Shaping a minibinder against a Bacillota cyclophilin-like domain

The target is a cyclophilin-like domain-containing protein from Bacillota. The site is a surface made mostly of strands, with a few loop residues, where aromatic rings lie among polar and charged side chains. A 73-residue minibinder meets it with helices 3 and 4.

Target sequence: MSIRAGETVFTATLADNSSAQALKDLLRASPLTVDLHDYNNMEKVGTLGTTLPENDERITTEPGDLILYQGNSLCIYYDTNTWDFTRLGKINDVTQAELKQALGEGDISVTLELLIPQ

Starting binder: GMTLEELIEIFEEKIKDLSEEQQEEIIAAVREAVASGDYEDEKKVDKLLLKFGVPLLNRRFLMYELKDFVANN

The two are predicted to dock like this:
């Protein structure tokens, strides 16, 4: 999966669960744009516009973690947070600094897309 | 540090548009979570905020405040 933020494109590895599979199914139909808001320089968070299956487990996040929050919201984490979250995946080969630089300090729209047709 | 009354005021400001009954239920859940320090009680607060239609950014803000308060008290 790719994540486009302005001029930067990240790749991400999706988790092996029904939540990530449901996200793949959405992306097979079309790319998905998510309007993200920055919260406390720890994460970007925004609504997906739909509800996906939840597979919550106690997670301590790392930079690049892709999280489904409450079945309806996407989080991209920069930093550590421990909560019951559903893991969607992780951005490959990225540092906190690279994420903060590409995503910026404020609101940003990101586009999720499958890299190649399944 | 922050007092419990200050935490409750933070919650009240963000939930003031809810019905009085909804506000009372949330505040009672906050008091229970602080008293127990139990993760399940903190999750109950989050679920009530969602159920009653508190906006996403307000829910994230309030839950970070609650979690930080519980961790430091």
């Amino acid at each position: 999966m790719s994540i486009r933020a302005g001029e930067t494109v990240f790749t991400a590895t999706l988790a092996d669960n029904s939540s990530a599979q449901a996200l793949k199914d959405l992306l097979r139909a079309s790319p998905l744009t998510v309007d993200l808001h920055d919260y406390n320089n720890m994460e970007k968070v925004g609504t997906l516009g739909t509800t996906l299956p939840e597979n919550d487990e106690r997670i301590t996040t790392e930079p690049g973690d892709l999280i489904l929050y409450q079945g309806n919201s996407l989080c991209i984490y920069y930093d550590t947070n421990t909560w019951d979250f559903t893991r969607l995946g992780k951005i490959n080969d990225v540092t906190q600094a690279e994420l903060k630089q590409a995503l910026g300090e404020g609101d940003i729209s990101v586009t999720l897309e499958l890299l190649i047709p399944q | 540090g922050m007092t419990l009354e200050e935490l409750i005021e933070i919650f009240e400001e963000k939930i003031k548009d809810l019905s009085e009954e909804q506000q009372e239920e949330i505040i009672a859940a906050v008091r229970e979570a602080v008293a127990s320090g139990d993760y399940e009680d903190e999750k109950k607060v989050d679920k009530l905020l969602l159920k009653f239609g508190v906006p996403l950014l307000n829910r994230r803000f309030l839950m970070y405040e609650l979690k930080d308060f519980v961790a430091n008290n």

Binder helix 3 faces target R58, Y69, Q70, W83 and D84. Helix 4 reaches target H37, Y39, E43 and V45 and extends to N81 and W83. Both chains have a tyrosine at position 39, so watch which is meant. All structures here are computed, and every verdict on binding is a model's judgment of the interface, with nothing measured. Each candidate carries mutations in the binder and is compared with the reference, the best design so far.

Candidate 1. What happens when F61A removes a ring from helix 4? Prediction: the modelled interface is essentially unchanged. Phenylalanine rests against target Y39, and alanine still touches it, suggesting that the large ring adds little here. The starting design remains the reference.

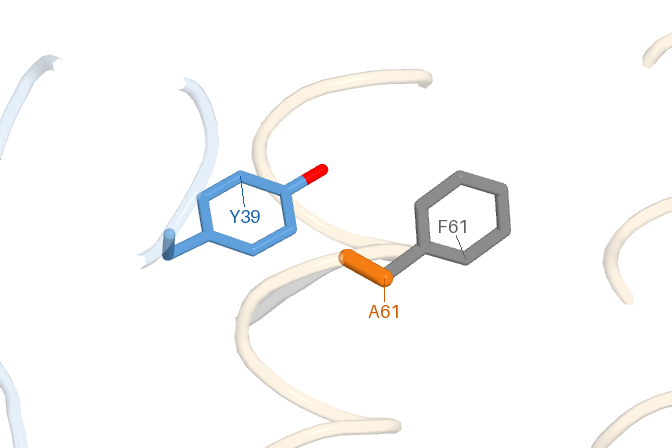
F61A beside target Y39, with the old side chain gray, the new one orange and target residues blue. Each close-up shows one of several predicted models, with close polar atoms joined by dashes; the text follows the consensus of the predictions, so the two can differ.

Candidate 2. What about K43W+K67L, in helices 3 and 4? Prediction: the pair is expected to hurt and is dropped. In the reference, both lysines lie against target W83; K43 also forms a salt bridge with target D84, while K67 hydrogen-bonds to target N81 and the T82 backbone. The variant cannot be placed reliably. Losing those polar links is a plausible cause, though neither mutation is isolated.

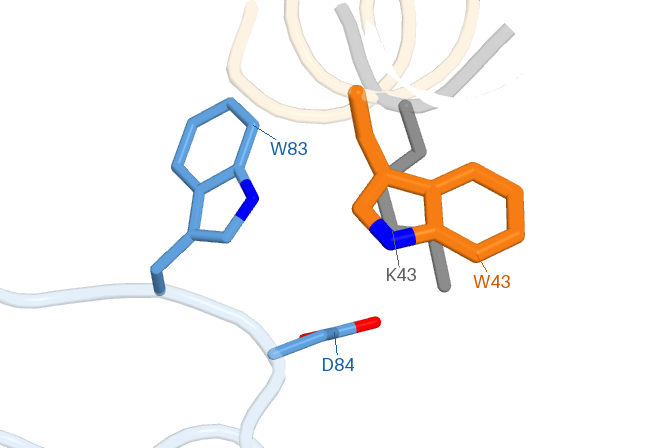
K43W with target W83 and D84.

Candidate 3. How does Y39E, in helix 3, fare? Prediction: the modelled interface deteriorates, and the reference stays. Binder Y39 leans on target R58, W83 and D84, hydrogen-bonding to D84, backbone included. With glutamate, the binder's position is uncertain, so there are no new contacts to inspect. This version of the binder may depend on the tyrosine's grip.

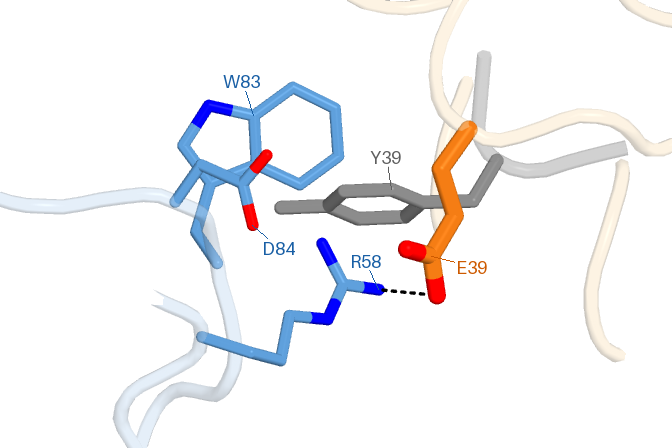
Y39E with target R58, W83 and D84.

Candidate 4. Does Y64M, in helix 4, make a difference? Prediction: binding is expected to stay about level. Methionine keeps the tyrosine's contact with target Y39 and M42 but gives up its hydrogen bonds to target E43, Y77 and N81. Nonpolar contact apparently suffices in this setting. The reference keeps Y64.

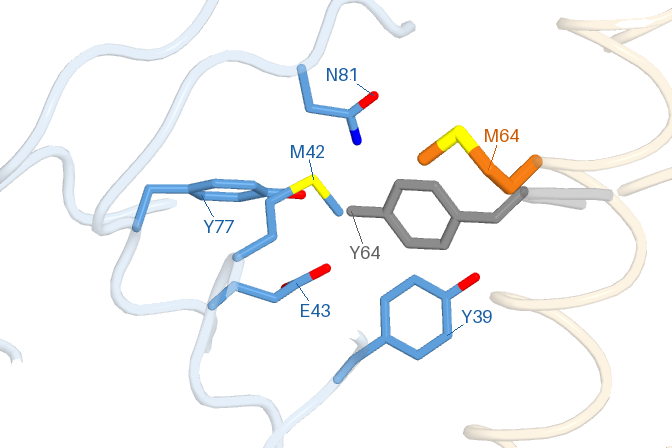
Y64M among target Y39, M42, E43, Y77 and N81.

Candidate 5. What comes of D46E+L57E+R60V+F61A, spanning both helices? Prediction: the modelled interface improves greatly, and this becomes the reference. Binder D46 hydrogen-bonded to target Y69 and Q70; the longer E46 lies against and hydrogen-bonds to both Y69 and W83, with a backbone hydrogen bond involving Q70. Where L57 only touched target H37, E57 adds a hydrogen bond, although it approaches the like-charged target D107. R60 had a salt bridge to target E43 and a hydrogen bond to Y77; V60 instead nestles against target Y39 and V45, a fitting place for a small nonpolar group. A61 still touches target Y39, while binder Y64 leaves target M42. F61A alone was neutral, so the other mutations probably matter, but their shares cannot be separated.

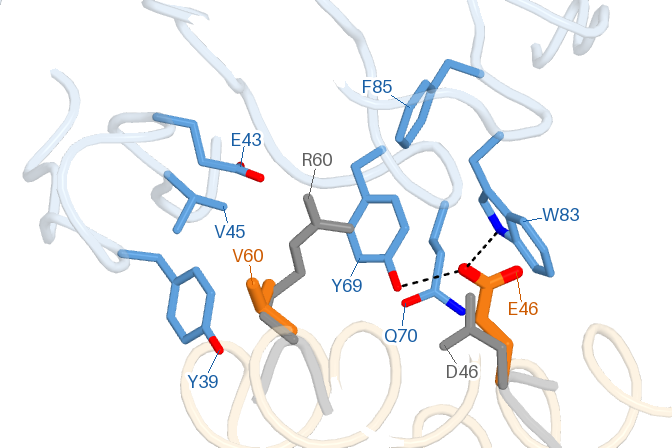
R60V and D46E with target Y39, E43, V45, Y69, Q70 and W83.

Candidate 6. What does S19P do in a binder loop? Prediction: it is expected neither to help nor to hurt. Proline restricts the backbone, but neither residue makes a lasting contact with the target. The reference keeps serine.

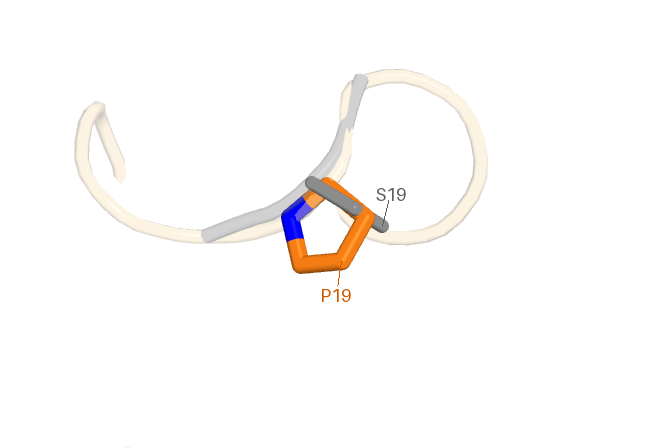
S19P, with no target residue close enough to draw.

Candidate 7. How does the binder take E42D+L50E+A61V+Y64F? Prediction: the modelled interface deteriorates sharply, and the set is discarded. In the reference, binder E42 touches target W83, L50 touches Q70, A61 touches Y39, and Y64 hydrogen-bonds to target E43 and N81. The mutations shorten the first, charge the second, enlarge the third and strip the hydroxyl from the last. Without a dependable model of the complex, no one change can be blamed.

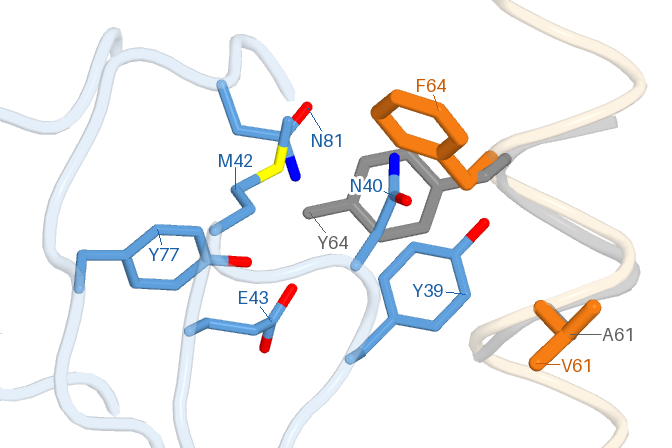
Y64F and A61V near target Y39, M42, E43, Y77 and N81.

Candidate 8. And Y39I+E46L+A61G+K67E? Prediction: these are expected to hurt badly, so the reference holds. The binder has no clear placement. Leucine cannot make the hydrogen bonds of E46 to target Y69 and W83, and isoleucine cannot make those of binder Y39 to target D84. K67E reverses the charge beside target N81 and T82, while glycine, replacing the alanine at target Y39, tends to loosen helices. Any of these could contribute.

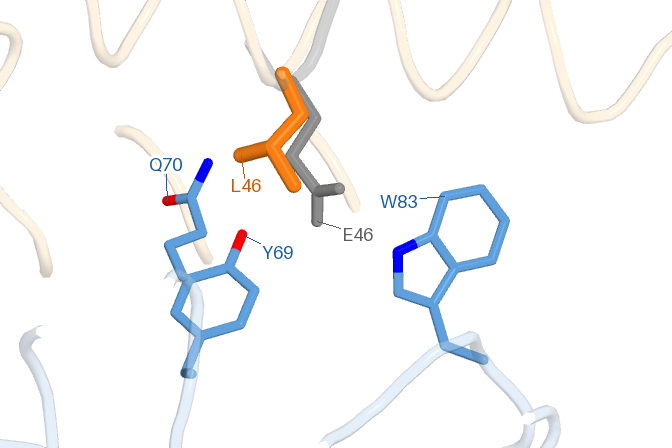
E46L laid onto the earlier design's pose, with target Y69, Q70 and W83.

Candidate 9. What does Y39E do in the present reference? Prediction: the modelled interface comes out about even. Glutamate gives up the tyrosine's hydrogen bonds to target D84, forms a salt bridge with R58 and still touches W83. Binder Y64 gains contact with target M42 and E43, while binder M63 loses W83. The mutations from candidate 5 seem to make this exchange affordable, but it is not adopted.

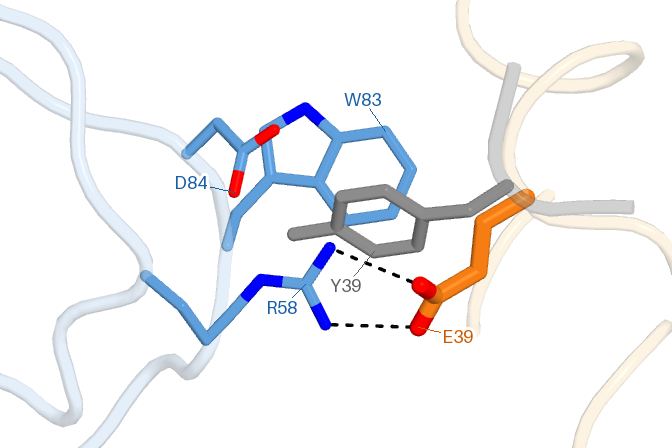
Y39E beside target R58, W83 and D84.

Candidate 10. Where does Y39K+E46D+L50R+K67R lead? Prediction: to a severe deterioration of the modelled interface, and it is left behind. The variant's placement is unresolved, so explanations are tentative. Lysine replaces the tyrosine beside the positive target R58, and aspartate shortens binder position 46, which reached target Y69 and W83. Bulky arginines replace the leucine at target Q70 and the lysine at N81.

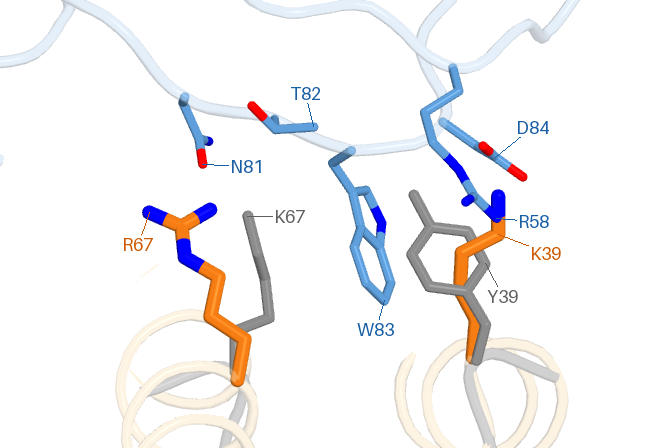
K67R and Y39K laid onto the earlier design's pose, with target R58, N81, T82, W83 and D84.

Candidate 11. What should we expect from Y39K+E42L+L50S+Y64E? Prediction: the combination is expected to hurt heavily and is not kept. No trustworthy arrangement emerges. Besides changing the side chains against target W83 and Q70, it would put lysine near target R58 and glutamate where binder Y64 hydrogen-bonded to target E43. Repulsion between like charges is a reasonable suspicion at both places.

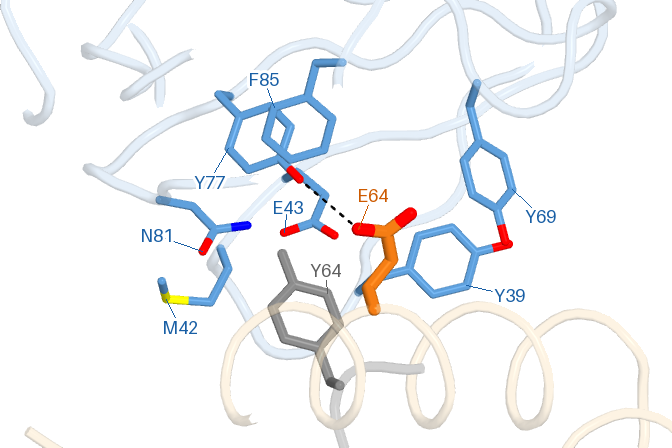
Y64E among target Y39, M42, E43, Y69, Y77 and N81.

Candidate 12. How about N58H, in helix 4? Prediction: the modelled interface deteriorates, and asparagine stays. Neither side chain touches the target consistently, so the contacts do not explain this result.

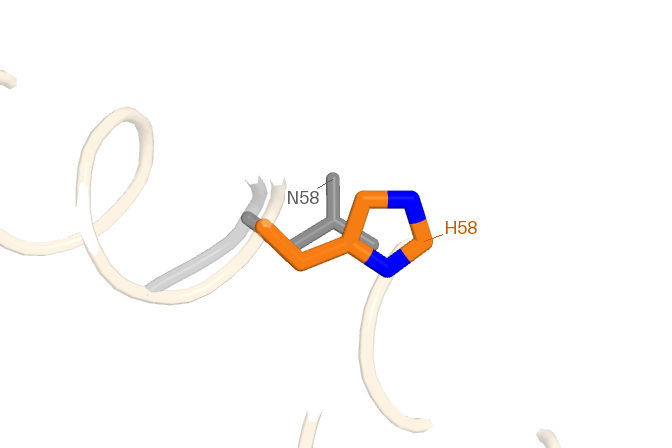
N58H, with no target residue near enough to be shown.

Candidate 13. What follows from E42Y+R59T, one in each contact helix? Prediction: the pair is expected to hurt considerably and is set aside. Binder Y42 touches target W83, as glutamate did. R59 hydrogen-bonded to target Q70, whereas the short threonine only grazes Y69. Binder L56 also loses target V45, G46 and S73, while binder E57 gains target Y39 and binder Y64 gains N40 and M42. Helix 4 may have shifted, though either mutation could be responsible.

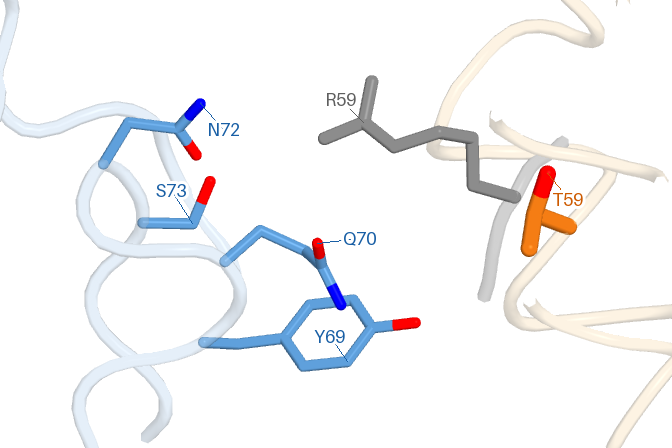
R59T near target Y69, Q70, N72 and S73.

Candidate 14. What is the effect of L50Y+R59Y+V60L+A61M? Prediction: the modelled interface deteriorates markedly, leaving the reference in place. The model cannot settle where this variant sits. Tyrosines replace both binder residues meeting target Q70, including the hydrogen-bonding arginine, and larger groups replace the valine and alanine against target Y39. Crowding is possible but unproven.

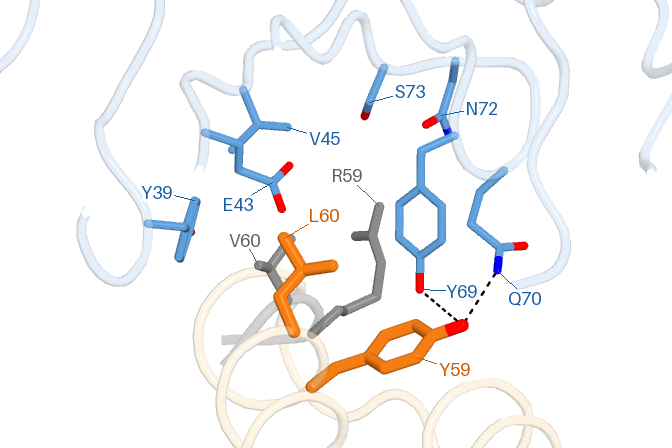
V60L and R59Y with target Y39, V45, Y69 and Q70.

Candidate 15. How does E42V+K44R, within helix 3, compare? Prediction: the pair is expected to help and becomes the reference. Binder V42 touches target W83 as E42 did, and a nonpolar group may suit that ring better than a charged one. Neither lysine nor arginine at binder position 44 makes steady target contact. Binder Y64 gains contact with target E43, while binder Y39 loses its hydrogen bond to the D84 backbone. Valine is the more obvious explanation, but it is not tested alone.

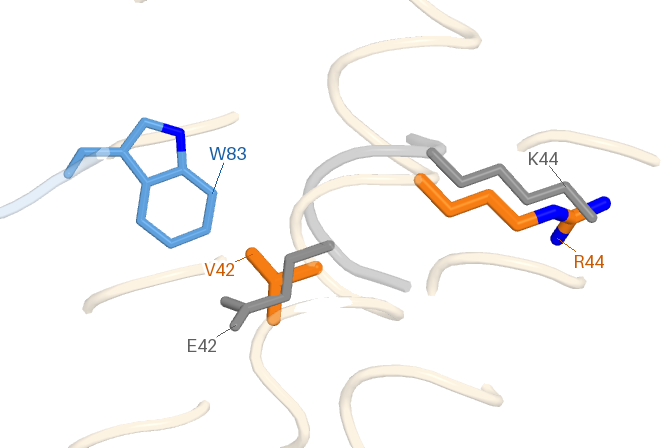
E42V and K44R with target W83.

Candidate 16. What about Y39I+L50M, both in helix 3? Prediction: the modelled interface deteriorates steeply, and both are rejected. The complex is too uncertain to read new contacts. Isoleucine offers neither a hydrogen bond to target D84, as the tyrosine does, nor a charge for target R58. Methionine replaces the leucine against target Q70 and may share the blame.

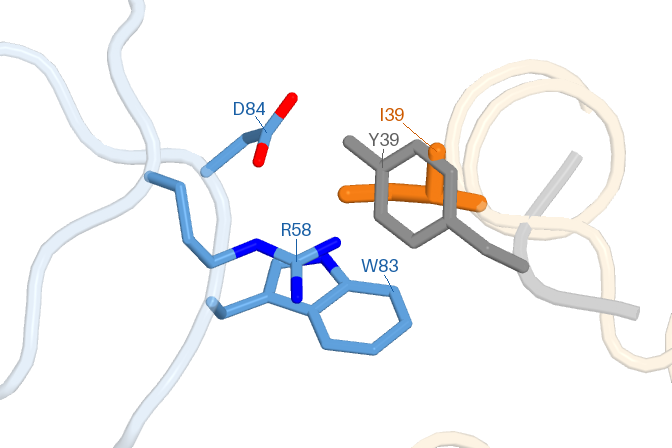
Y39I with target R58, W83 and D84.

Candidate 17. What does L50A+E57Q+A61V+Y64N bring? Prediction: it is expected to hurt a great deal, so the reference stands. Binder A50 scarcely reaches target Q70. Q57 leaves target H37 for Y39, which V61 touches as alanine did. N64 only brushes the tyrosine's former neighbours, without its hydrogen bonds to target E43 and N81. Binder V60 loses target V45 and K67 loses its bond to the T82 backbone, although binder Y39 regains the D84 backbone. Thinner contact along helix 4 probably contributes.

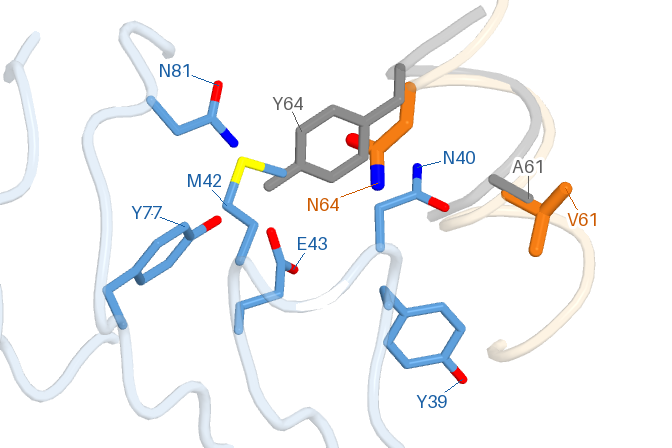
Y64N and A61V near target Y39, N40, M42, E43 and N81.

Candidate 18. What does Y39E do with V42 and R44 in place? Prediction: the modelled interface improves, giving a new reference. Glutamate trades the tyrosine's hydrogen bond to target D84 for a salt bridge with R58 and stays against W83, although binder K43 now lies near the like-charged R58. Why would the same mutation first hurt, then tie, then help? Perhaps the other contacts now hold the binder in place, the tyrosine has less to lose without its backbone bond, and removing E42 spares the new glutamate an acidic neighbour.

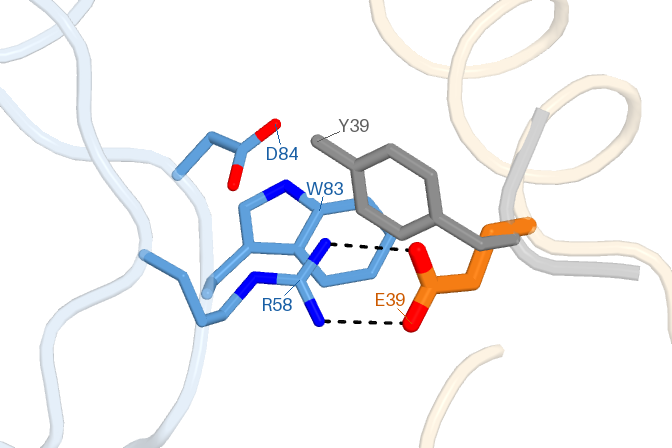
Y39E alongside target R58, W83 and D84.

Candidate 19. How does E57Y+A61D, in helix 4, turn out? Prediction: it is expected to hurt severely and is not carried forward. The binder cannot be positioned with any certainty. Tyrosine displaces the glutamate that hydrogen-bonds to target H37, and aspartate puts a charge where alanine touched target Y39. Either could outweigh any benefit of removing the acid near target D107.

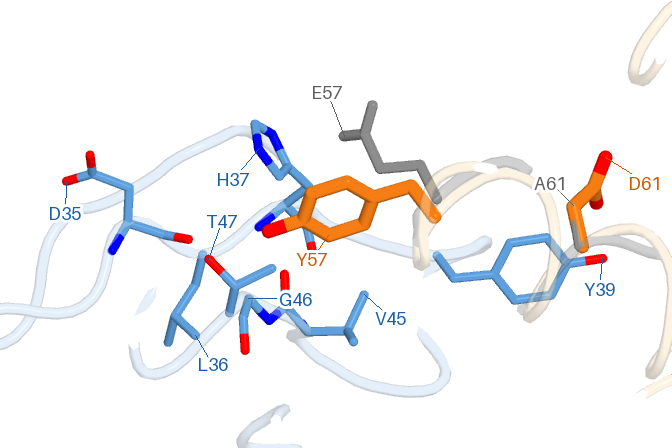
E57Y and A61D laid onto the earlier design's pose, with target H37, Y39 and V45.

The best design is candidate 18, carrying Y39E+E42V+K44R+D46E+L57E+R60V+F61A. Its modelled interface is confidently placed and greatly improved over the start.

Final binder: GMTLEELIEIFEEKIKDLSEEQQEEIIAAVREAVASGDEEDVKRVEKLLLKFGVPLENRVALMYELKDFVANN

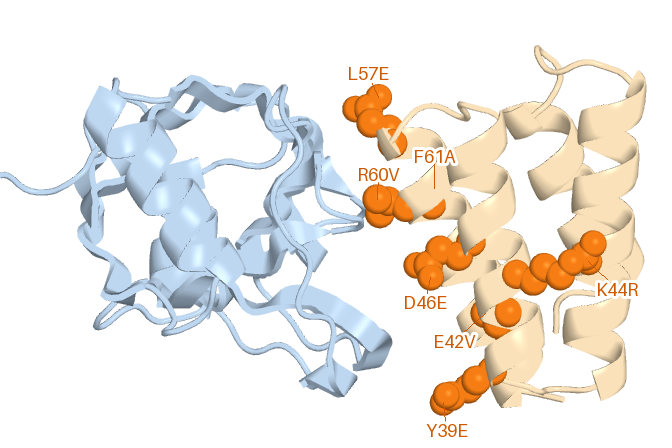
The whole final complex, with the target pale blue, the binder pale orange and side chains that differ from the start as orange spheres.

So what does this target want? Around target W83, the predictions favor a small nonpolar valine at binder position 42 and a glutamate at 46, long enough to hydrogen-bond to both W83 and Y69. Glutamate at binder 39 pairs with target R58, but is favored only with the other mutations in place. The best design also retains binder M63 against W83, K43 for target D84, and K67 for target N81 and T82.

Along target Y39 and V45, the predictions favor compact nonpolar side chains, binder V60 and A61, with L56 covering V45 and Y69. Binder E57 supplies a hydrogen bond to target H37, while L50 and R59 attend to target Q70. Binder position 64 seems to need a sizeable side chain against target Y39 and M42: tyrosine serves, and methionine matches it in the starting design.

The predictions disfavor lysine or isoleucine at binder 39, replacing both K43 and K67 with nonpolar residues, losing R59, short or acidic residues at 64, and an acid at 61. These warnings all come from combined mutations, so they are less certain for any single position.